The starting design was a 92-residue minibinder that lay with its second and third helices against TsaE, a tRNA threonylcarbamoyladenosine biosynthesis protein from Hydrogenophilus. Every structure and binding outcome described here was computed, and none was measured.

Target sequence: MNTDASFTTTAHLENEAETGAFARRVAPCFVATRGIVTLTGPLGAGKTTFVRALLNALGHHGPVKSPTYTLVEPYPDLAVPVYHFDYYRFADPEEFRWGGFDEYFQPENLCLVEWPEKAHPYLPSPDWQVRIAIEATGSRLLTLGACSTAAKRQWPALG

Starting binder: MEEKLDELANIFIDWAREAMSEEKAKEFEEEVKEGLEDVKELARRNRHFKGKYRRSLRRMVLGILKMYAERYAKELGLKVPKDVEERAEKLI

Predicted starting complex, target first:
């Protein structure tokens, strides 16, 4: 992406409460943009924790776990169509095409994708990128980037 | 509702049992059943939702089945028969 520092921000997250606060902050921008939010980072970095916090901020009140076996999970109780994907178990990126996942990536949907690199190059270009790194202290460093024109239009609202 | 999800899975499991060794077919069956059970849990949690939602759950199961079938077929030098996919589509 053309993701120079102008459309990138970094947050240091000490705990789940801080993850929740960050998720609540970005949720309106994700909803206004719709499209694709990718989540990268090592196993255990907190990608699913962030997704859970985001879904809670959008009004979801049930359990949230990564759909590693179902590969996609719909959230039908929200005001906008939200889908959560996890491609950790892909053995071959072509599995994206074999499973018919491209039909979920419609403009009106908000798609939250864990392990997007497992579907490279078949996953469409994201609107937003979330990267979570584990710091030596055990805290998390979250980097958010706006990638698409639609996402960049929402960037000033992050304020 | 769970009966139709099982019907979908059995189309592919029956193919696997005929096309693969007993060991590989059992692996295929175990893999697809993990995802199938998770979708059944979703169905139980959301049983009040209308037919479009129920059709989307069947579509989810079909996606799981096609992905694993193609993975195993590629590994073993097989092809997933068109009639298997066509029979499954009739249940959507």
């Amino acid at each position: 992406m053309n993701t120079d520092a102008s459309f990138t921000t970094t947050a240091h997250l000490e705990n789940e409460a801080e993850t929740g606060a960050f998720a609540r902050r970005v949720a309106p921008c994700f909803v206004a943009t719709r499209g694709i939010v990718t989540l990268t980072g090592p196993l255990g970095a907190g990608k699913t924790t962030f997704v859970r916090a985001l879904l809670n901020a959008l009004g979801h009140h049930g359990p949230v776990k990564s759909p590693t076996y179902t590969l996609v999970e719909p959230y039908p109780d929200l005001a906008v169509p939200v889908y959560h994907f996890d491609y950790y178990r892909f053995a071959d990126p072509e599995e994206f095409r074999w499973g018919g996942f491209d039909e979920y990536f419609q403009p009106e949907n908000l798609c939250l994708v864990e392990w997007p690199e497992k579907a490279h190059p078949y996953l469409p270009s994201p609107d937003w990128q979330v990267r979570i790194a584990i710091e030596a202290t055990g805290s998390r460093l979250l980097t958010l980037g706006a990638c698409s024109t639609a996402a960049k239009r929402q960037w000033p609202a992050l304020g | 509702m769970e009966e139709k999800l099982d019907e979908l899975a059995n189309i592919f499991i029956d193919w696997a049992r005929e096309a693969m060794s007993e060991e590989k077919a059992k692996e295929f069956e175990e893999e697809v059943k993990e995802g199938l059970e998770d979708v059944k849990e979703l169905a139980r949690r959301n049983r009040h939702f209308k037919g479009k939602y129920r059709r989307s759950l069947r579509r989810m199961v079909l996606g799981i089945l096609k992905m694993y079938a193609e993975r195993y077929a590629k590994e073993l030098g097989l092809k997933v028969p068109k009639d298997v996919e066509e029979r499954a589509e009739k249940l959507i």

The binder's helix 2 ran along the target's Y69, T70 and E73, and binder residues F49 and Y53 met target P76. Helix 3 laid M60, I64 and M67 against the target stretch from T70 to P74, then ended in charge pairs, binder R71 with target E95 and binder K74 with target D92. Each mutant was built on the best design so far, called the template, and compared with it.

## Positions 59, 60 and 66

The first mutant combined R to Q at position 59, M to D at position 60 and K to Q at position 66, and computed binding went down. No reliable bound arrangement emerged. In the template, M60 rested on the target's V72 and P74, while the other two only grazed the target. A carboxylate against that nonpolar patch is a plausible cause, though it was not tested alone.

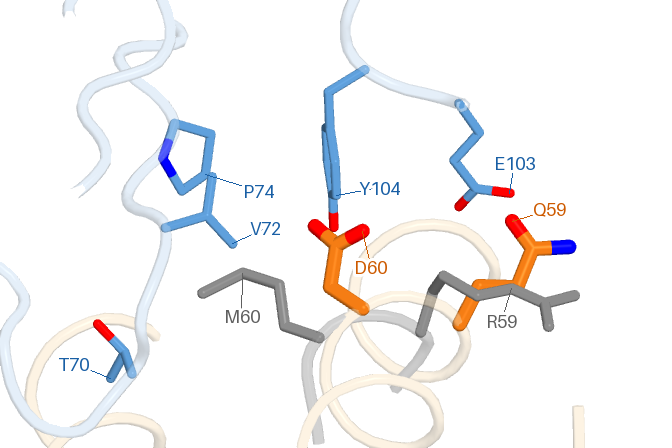
M60D and R59Q, laid onto the earlier pose near target V72, P74, E103 and Y104, with old side chains gray, new ones orange and target residues blue. Each close-up shows one of several predicted models, with close polar atoms joined by dashes; the text follows the consensus of the predictions, so the two can differ.

## Positions 31, 63 and 64

E to R at position 31, G to E at position 63 and I to T at position 64 together underperformed in silico. The binder could not be placed with confidence. The substitutions reversed a charge paired with target R89, added bulk beside target G99 and shrank the side chain touching target T70. Any of these could have contributed.

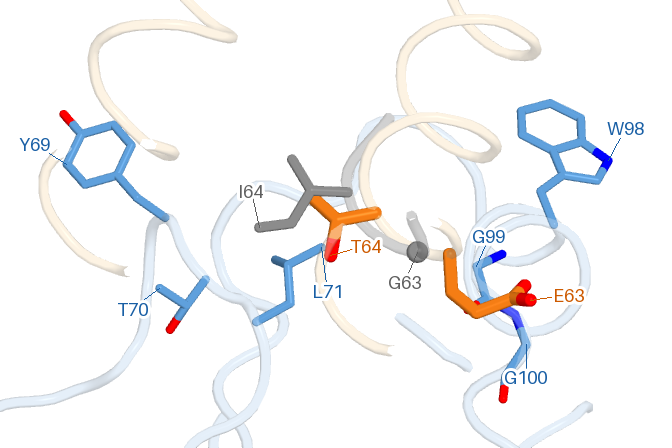
I64T and G63E, laid onto the earlier pose near target T70, L71 and G99.

## Lysine at 42

With L to K at position 42, the mutant came out behind in the prediction. This helix 2 leucine had leaned against target E73. Lysine might seem a natural partner for a glutamate, yet the complex became uncertain, suggesting that the spot suited a compact nonpolar side chain.

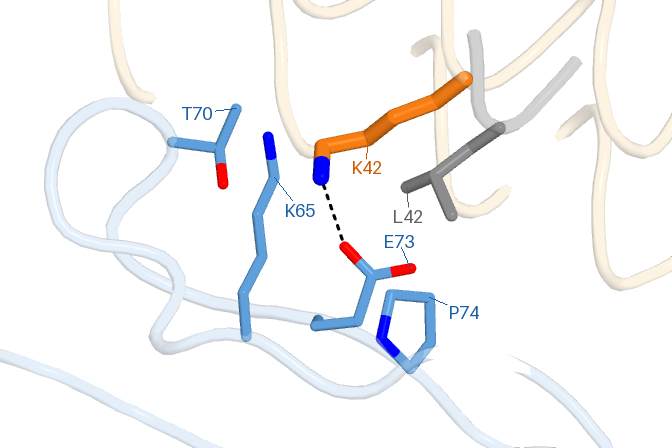
L42K beside target K65, T70, E73 and P74.

## Tyrosine at 31

E to Y at position 31 left computed binding about level. The salt bridge to target R89 disappeared and the tyrosine found no lasting partner, while binder E34 gained a hydrogen bond to target Y69. The bridge was apparently dispensable or compensated for, and the template stayed unchanged.

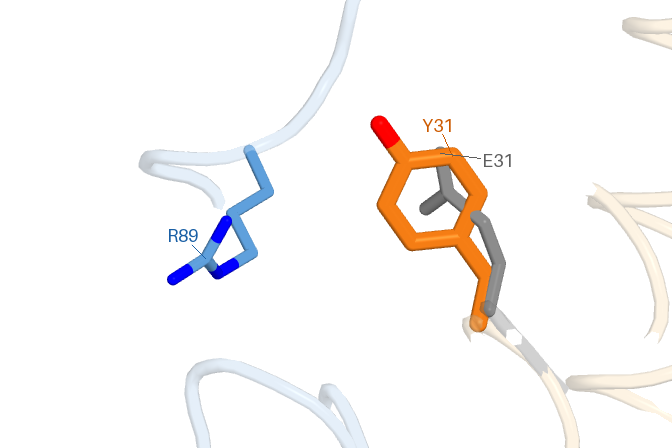
E31Y with target R89.

## Glutamate at 56

S to E at position 56 sent computed binding sharply up. The serine, in helix 3, had made no consistent contact. The longer glutamate reached Y83 on a target strand, lying against it and forming a hydrogen bond, for which a carboxylate and a tyrosine hydroxyl are well matched. That new contact seems to have outweighed the loss of the salt bridge between binder R45 and target E73. This mutant became the template.

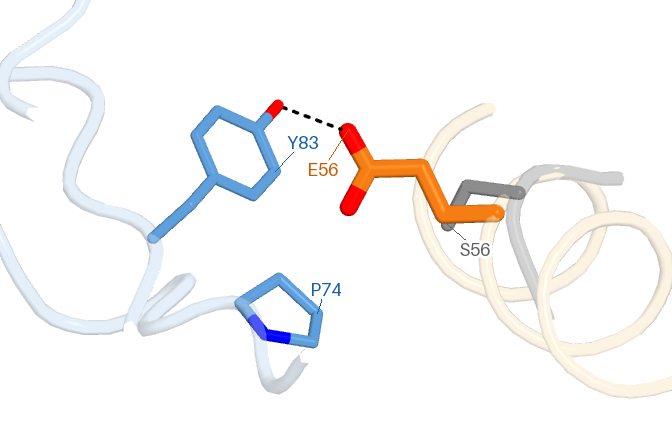
S56E with target P74 and Y83.

## Positions 49, 53 and 74

A mutant carrying F to S at position 49, Y to W at position 53 and K to H at position 74 fell far behind in the prediction. Serine gave up the phenylalanine's contacts with target P76 and D77, and histidine stayed against target W98 but lost the salt bridge to D92. The tryptophan added contact with target P74 and a hydrogen bond to D77, but the combination failed to benefit overall.

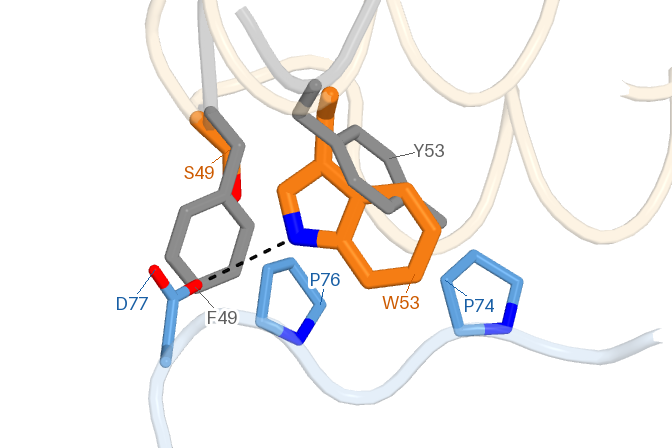
Y53W and F49S near target P74, P76 and D77.

## Tyrosine at 49

Computed binding dropped with F to Y at position 49. The added hydroxyl let this loop residue hydrogen-bond to target D77, but the ring no longer lay on P76. Nonpolar contact with the proline was probably worth more than a polar bond that water could also supply.

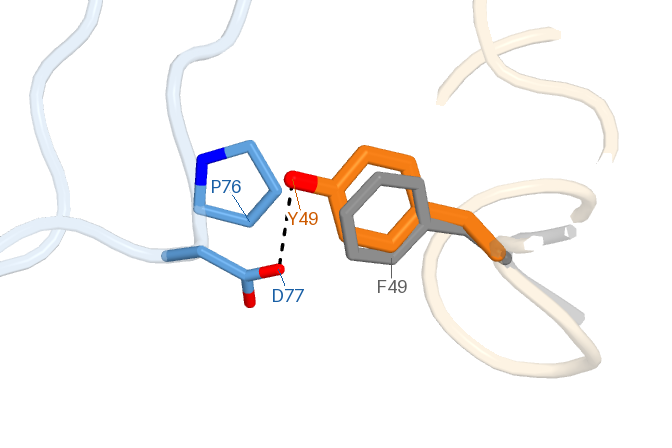
F49Y beside target P76 and D77.

## Tyrosine at 42

L to Y at position 42 underperformed by a wide margin in silico. The tyrosine kept contact with target E73, reached P74 and hydrogen-bonded to its backbone. Elsewhere, though, binder F49 came off target P76, and binder E56 no longer lay against Y83. The larger ring may have made its own contacts at its neighbours' expense.

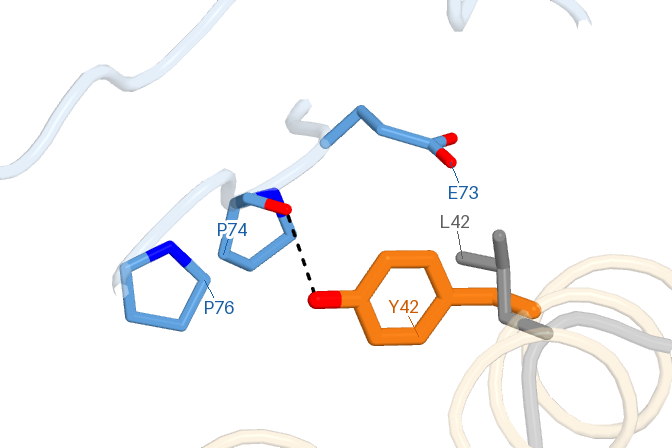
L42Y with target E73, P74 and P76.

## Positions 49, 53 and 56

Combining F to M at position 49, Y to F at position 53 and E to I at position 56 lowered computed binding. Methionine only brushed target P76 and D77, while the phenylalanine at 53 stayed on P76. Isoleucine touched target P74 but lost the glutamate's hydrogen bond to Y83. That fits a role for E56, although the three effects cannot be separated.

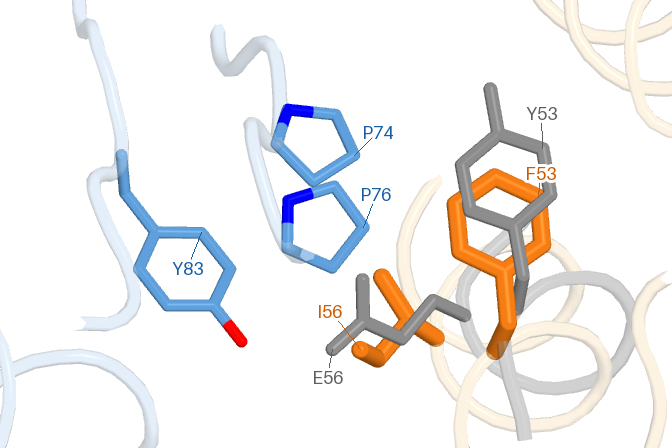
E56I and Y53F near target P74, P76 and Y83.

## Leucine at 45

After R to L at position 45, computed binding fell steeply. In this template the helix 2 arginine lay against target P63, and with leucine there the prediction found no dependable placement. Arginine's reach or charge may have mattered, but that one contact does not explain so large a drop.

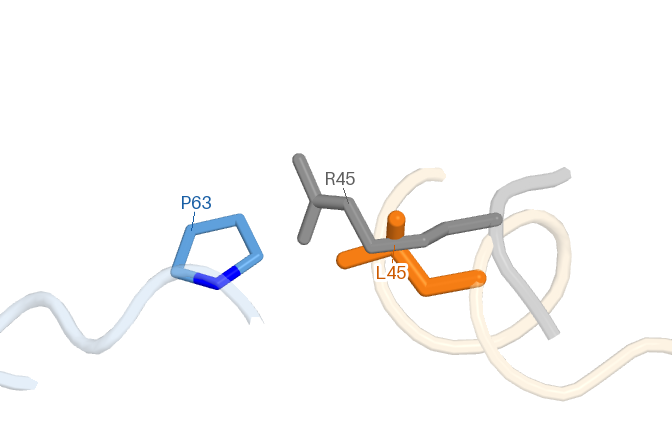
R45L with target P63.

## Glutamine at 71

R to Q at position 71 came out far behind in the prediction. The arginine, in helix 3, had formed a salt bridge with target E95, hydrogen-bonded to the backbone of R89 and touched A91. Glutamine is shorter and neutral, so it cannot make that bridge. The complex was no longer well defined, suggesting that R71 anchored this end of the interface.

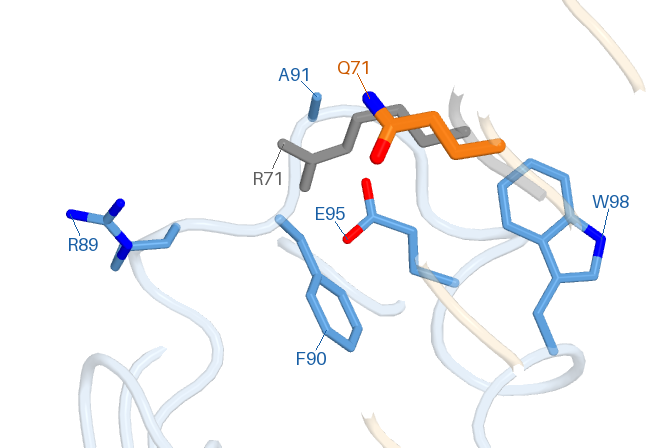
R71Q near target R89, A91 and E95.

## Positions 49, 67 and 70

F to Y at position 49, M to V at position 67 and E to D at position 70 drove computed binding far down. No trustworthy pose remained. Binder M67 had reached target L71, F90 and E95, and binder E70 had lain against W98. Both replacements were shorter and less favourable in a helix, but Y49 had already underperformed alone, so the blame cannot be assigned.

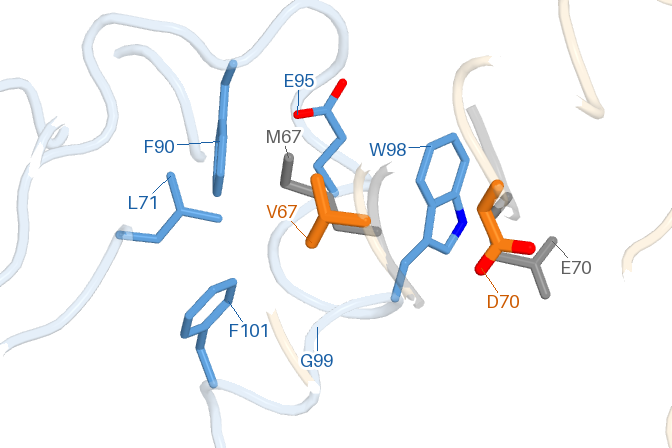
M67V and E70D near target L71, F90, E95 and W98.

## Positions 32, 67 and 70

The mutant with V to I at position 32, M to L at position 67 and E to F at position 70 outperformed the template in silico. Position 32 had no regular target contact before or after. Leucine kept target F90 and E95 but let go of L71, and phenylalanine took over the contact with W98. An aromatic ring plausibly suits a tryptophan better than a carboxylate does, though no substitution was isolated. All three were carried forward.

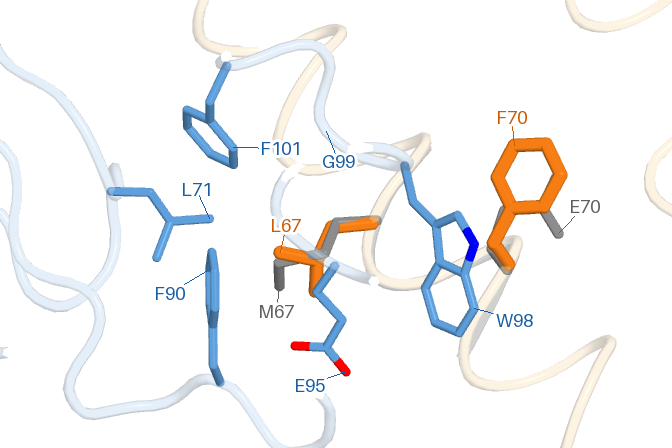
M67L and E70F near target L71, F90, E95 and W98.

## Asparagine at 53

Y to N at position 53 cut computed binding heavily. The tyrosine had covered target P74 and P76, whereas asparagine held on to neither, and binder F49 slid from P76 to P74. Aromatic rings stack well on prolines, and a small polar amide was probably a poor stand-in.

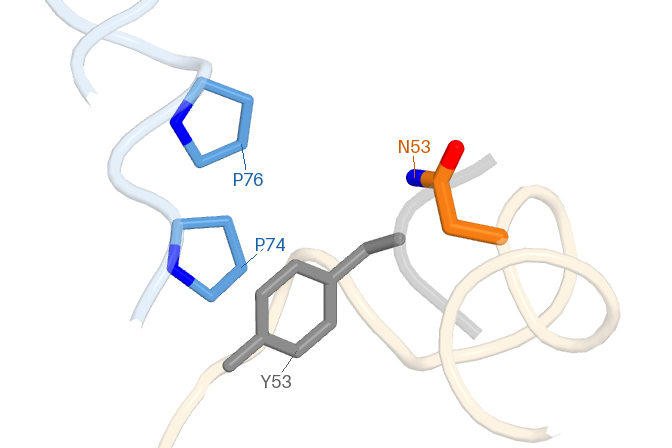
Y53N with target P74 and P76.

## Leucine at 49

With F to L at position 49, the mutant came out ahead in the prediction. Leucine kept the contact with target P76 and dropped the one with D77. Along helix 2, binder L42 gained target T70, and R45 and N46 engaged E73, while E34, D38 and V39 lost their partners. The smaller side chain may have let the helix settle differently while still covering the proline. This became the new template.

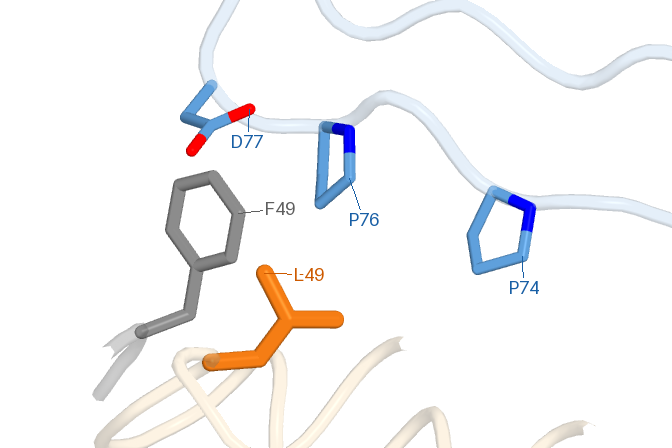
F49L near target P74, P76 and D77.

## Positions 59, 60 and 71

R to D at position 59, M to V at position 60 and R to I at position 71 together underperformed badly in silico. The prediction could not settle on a binding mode. The arginines had formed salt bridges with target E103 and E95, and M60 had nestled among V72, P74, Y83 and Y104. Both bridges were thus removed and a central side chain shortened, with each share of the loss unknown.

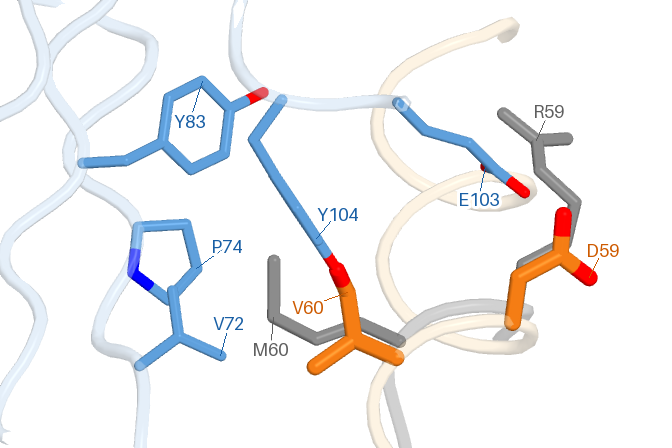
M60V and R59D near target V72, P74, Y83, E103 and Y104.

## Tyrosine at 45

Computed binding went down with R to Y at position 45. The arginine's salt bridge to target E73 gave way to a contact with P63, and the binder shifted. Binder E31, E34 and D38 regained earlier partners, but L42 left target T70 and N46 left E73 and P74. As with leucine here, a neutral side chain seemed unable to replace arginine.

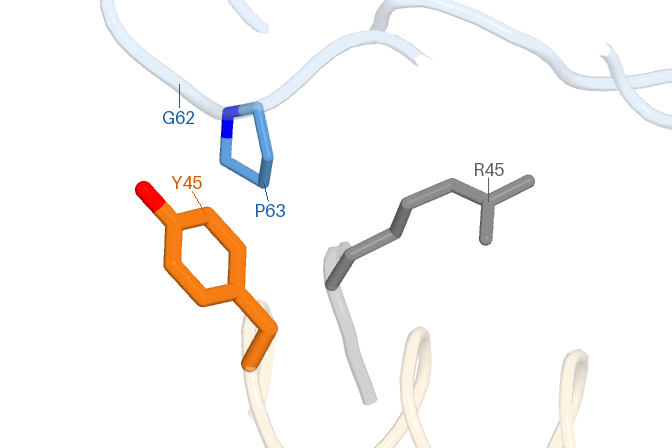
R45Y near target G62 and P63, with the old binder laid onto the new pose.

## What the target wants

The best design was the template carrying I32, L49, E56, L67 and F70. It came out far ahead of the start in the prediction, with a confidently modelled interface.

Final binder: MEEKLDELANIFIDWAREAMSEEKAKEFEEEIKEGLEDVKELARRNRHLKGKYRRELRRMVLGILKLYAFRYAKELGLKVPKDVEERAEKLI

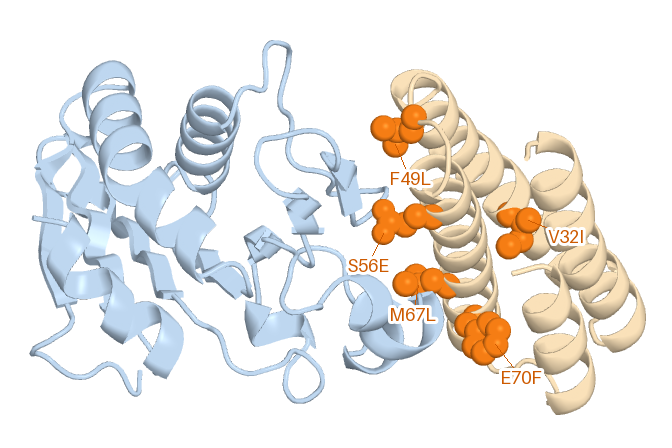
The whole final complex, with the target pale blue, the binder pale orange and side chains that differ from the start as orange spheres.

The predictions favored a nonpolar centre on helix 3, with M60 against target V72, P74, Y83 and Y104, I64 against T70 and V72, L67 among L71, W98 and F101, and F70 on W98. These positions were only changed in groups, so their individual preferences are less certain.

Single substitutions gave firmer guidance. The predictions favored glutamate at 56 to hydrogen-bond with target Y83, and leucine at 49 with an aromatic ring at 53 to cover P76. They also preferred leucine at 42, arginine at 45 near target E73, and arginine at 71 facing E95. Binder R59 and K74 paired with target E103 and D92, while position 31 tolerated losing its charge.

The predictions argued against neutral replacements for R45 or R71, a small polar residue at 53, and lysine or tyrosine at 42. Every mutant that shortened the central nonpolar side chains to valine, threonine or aspartate also fell behind. An extra hydrogen bond, as with tyrosine at 42 or 49, did not raise computed binding when it came at the cost of contact with target P76.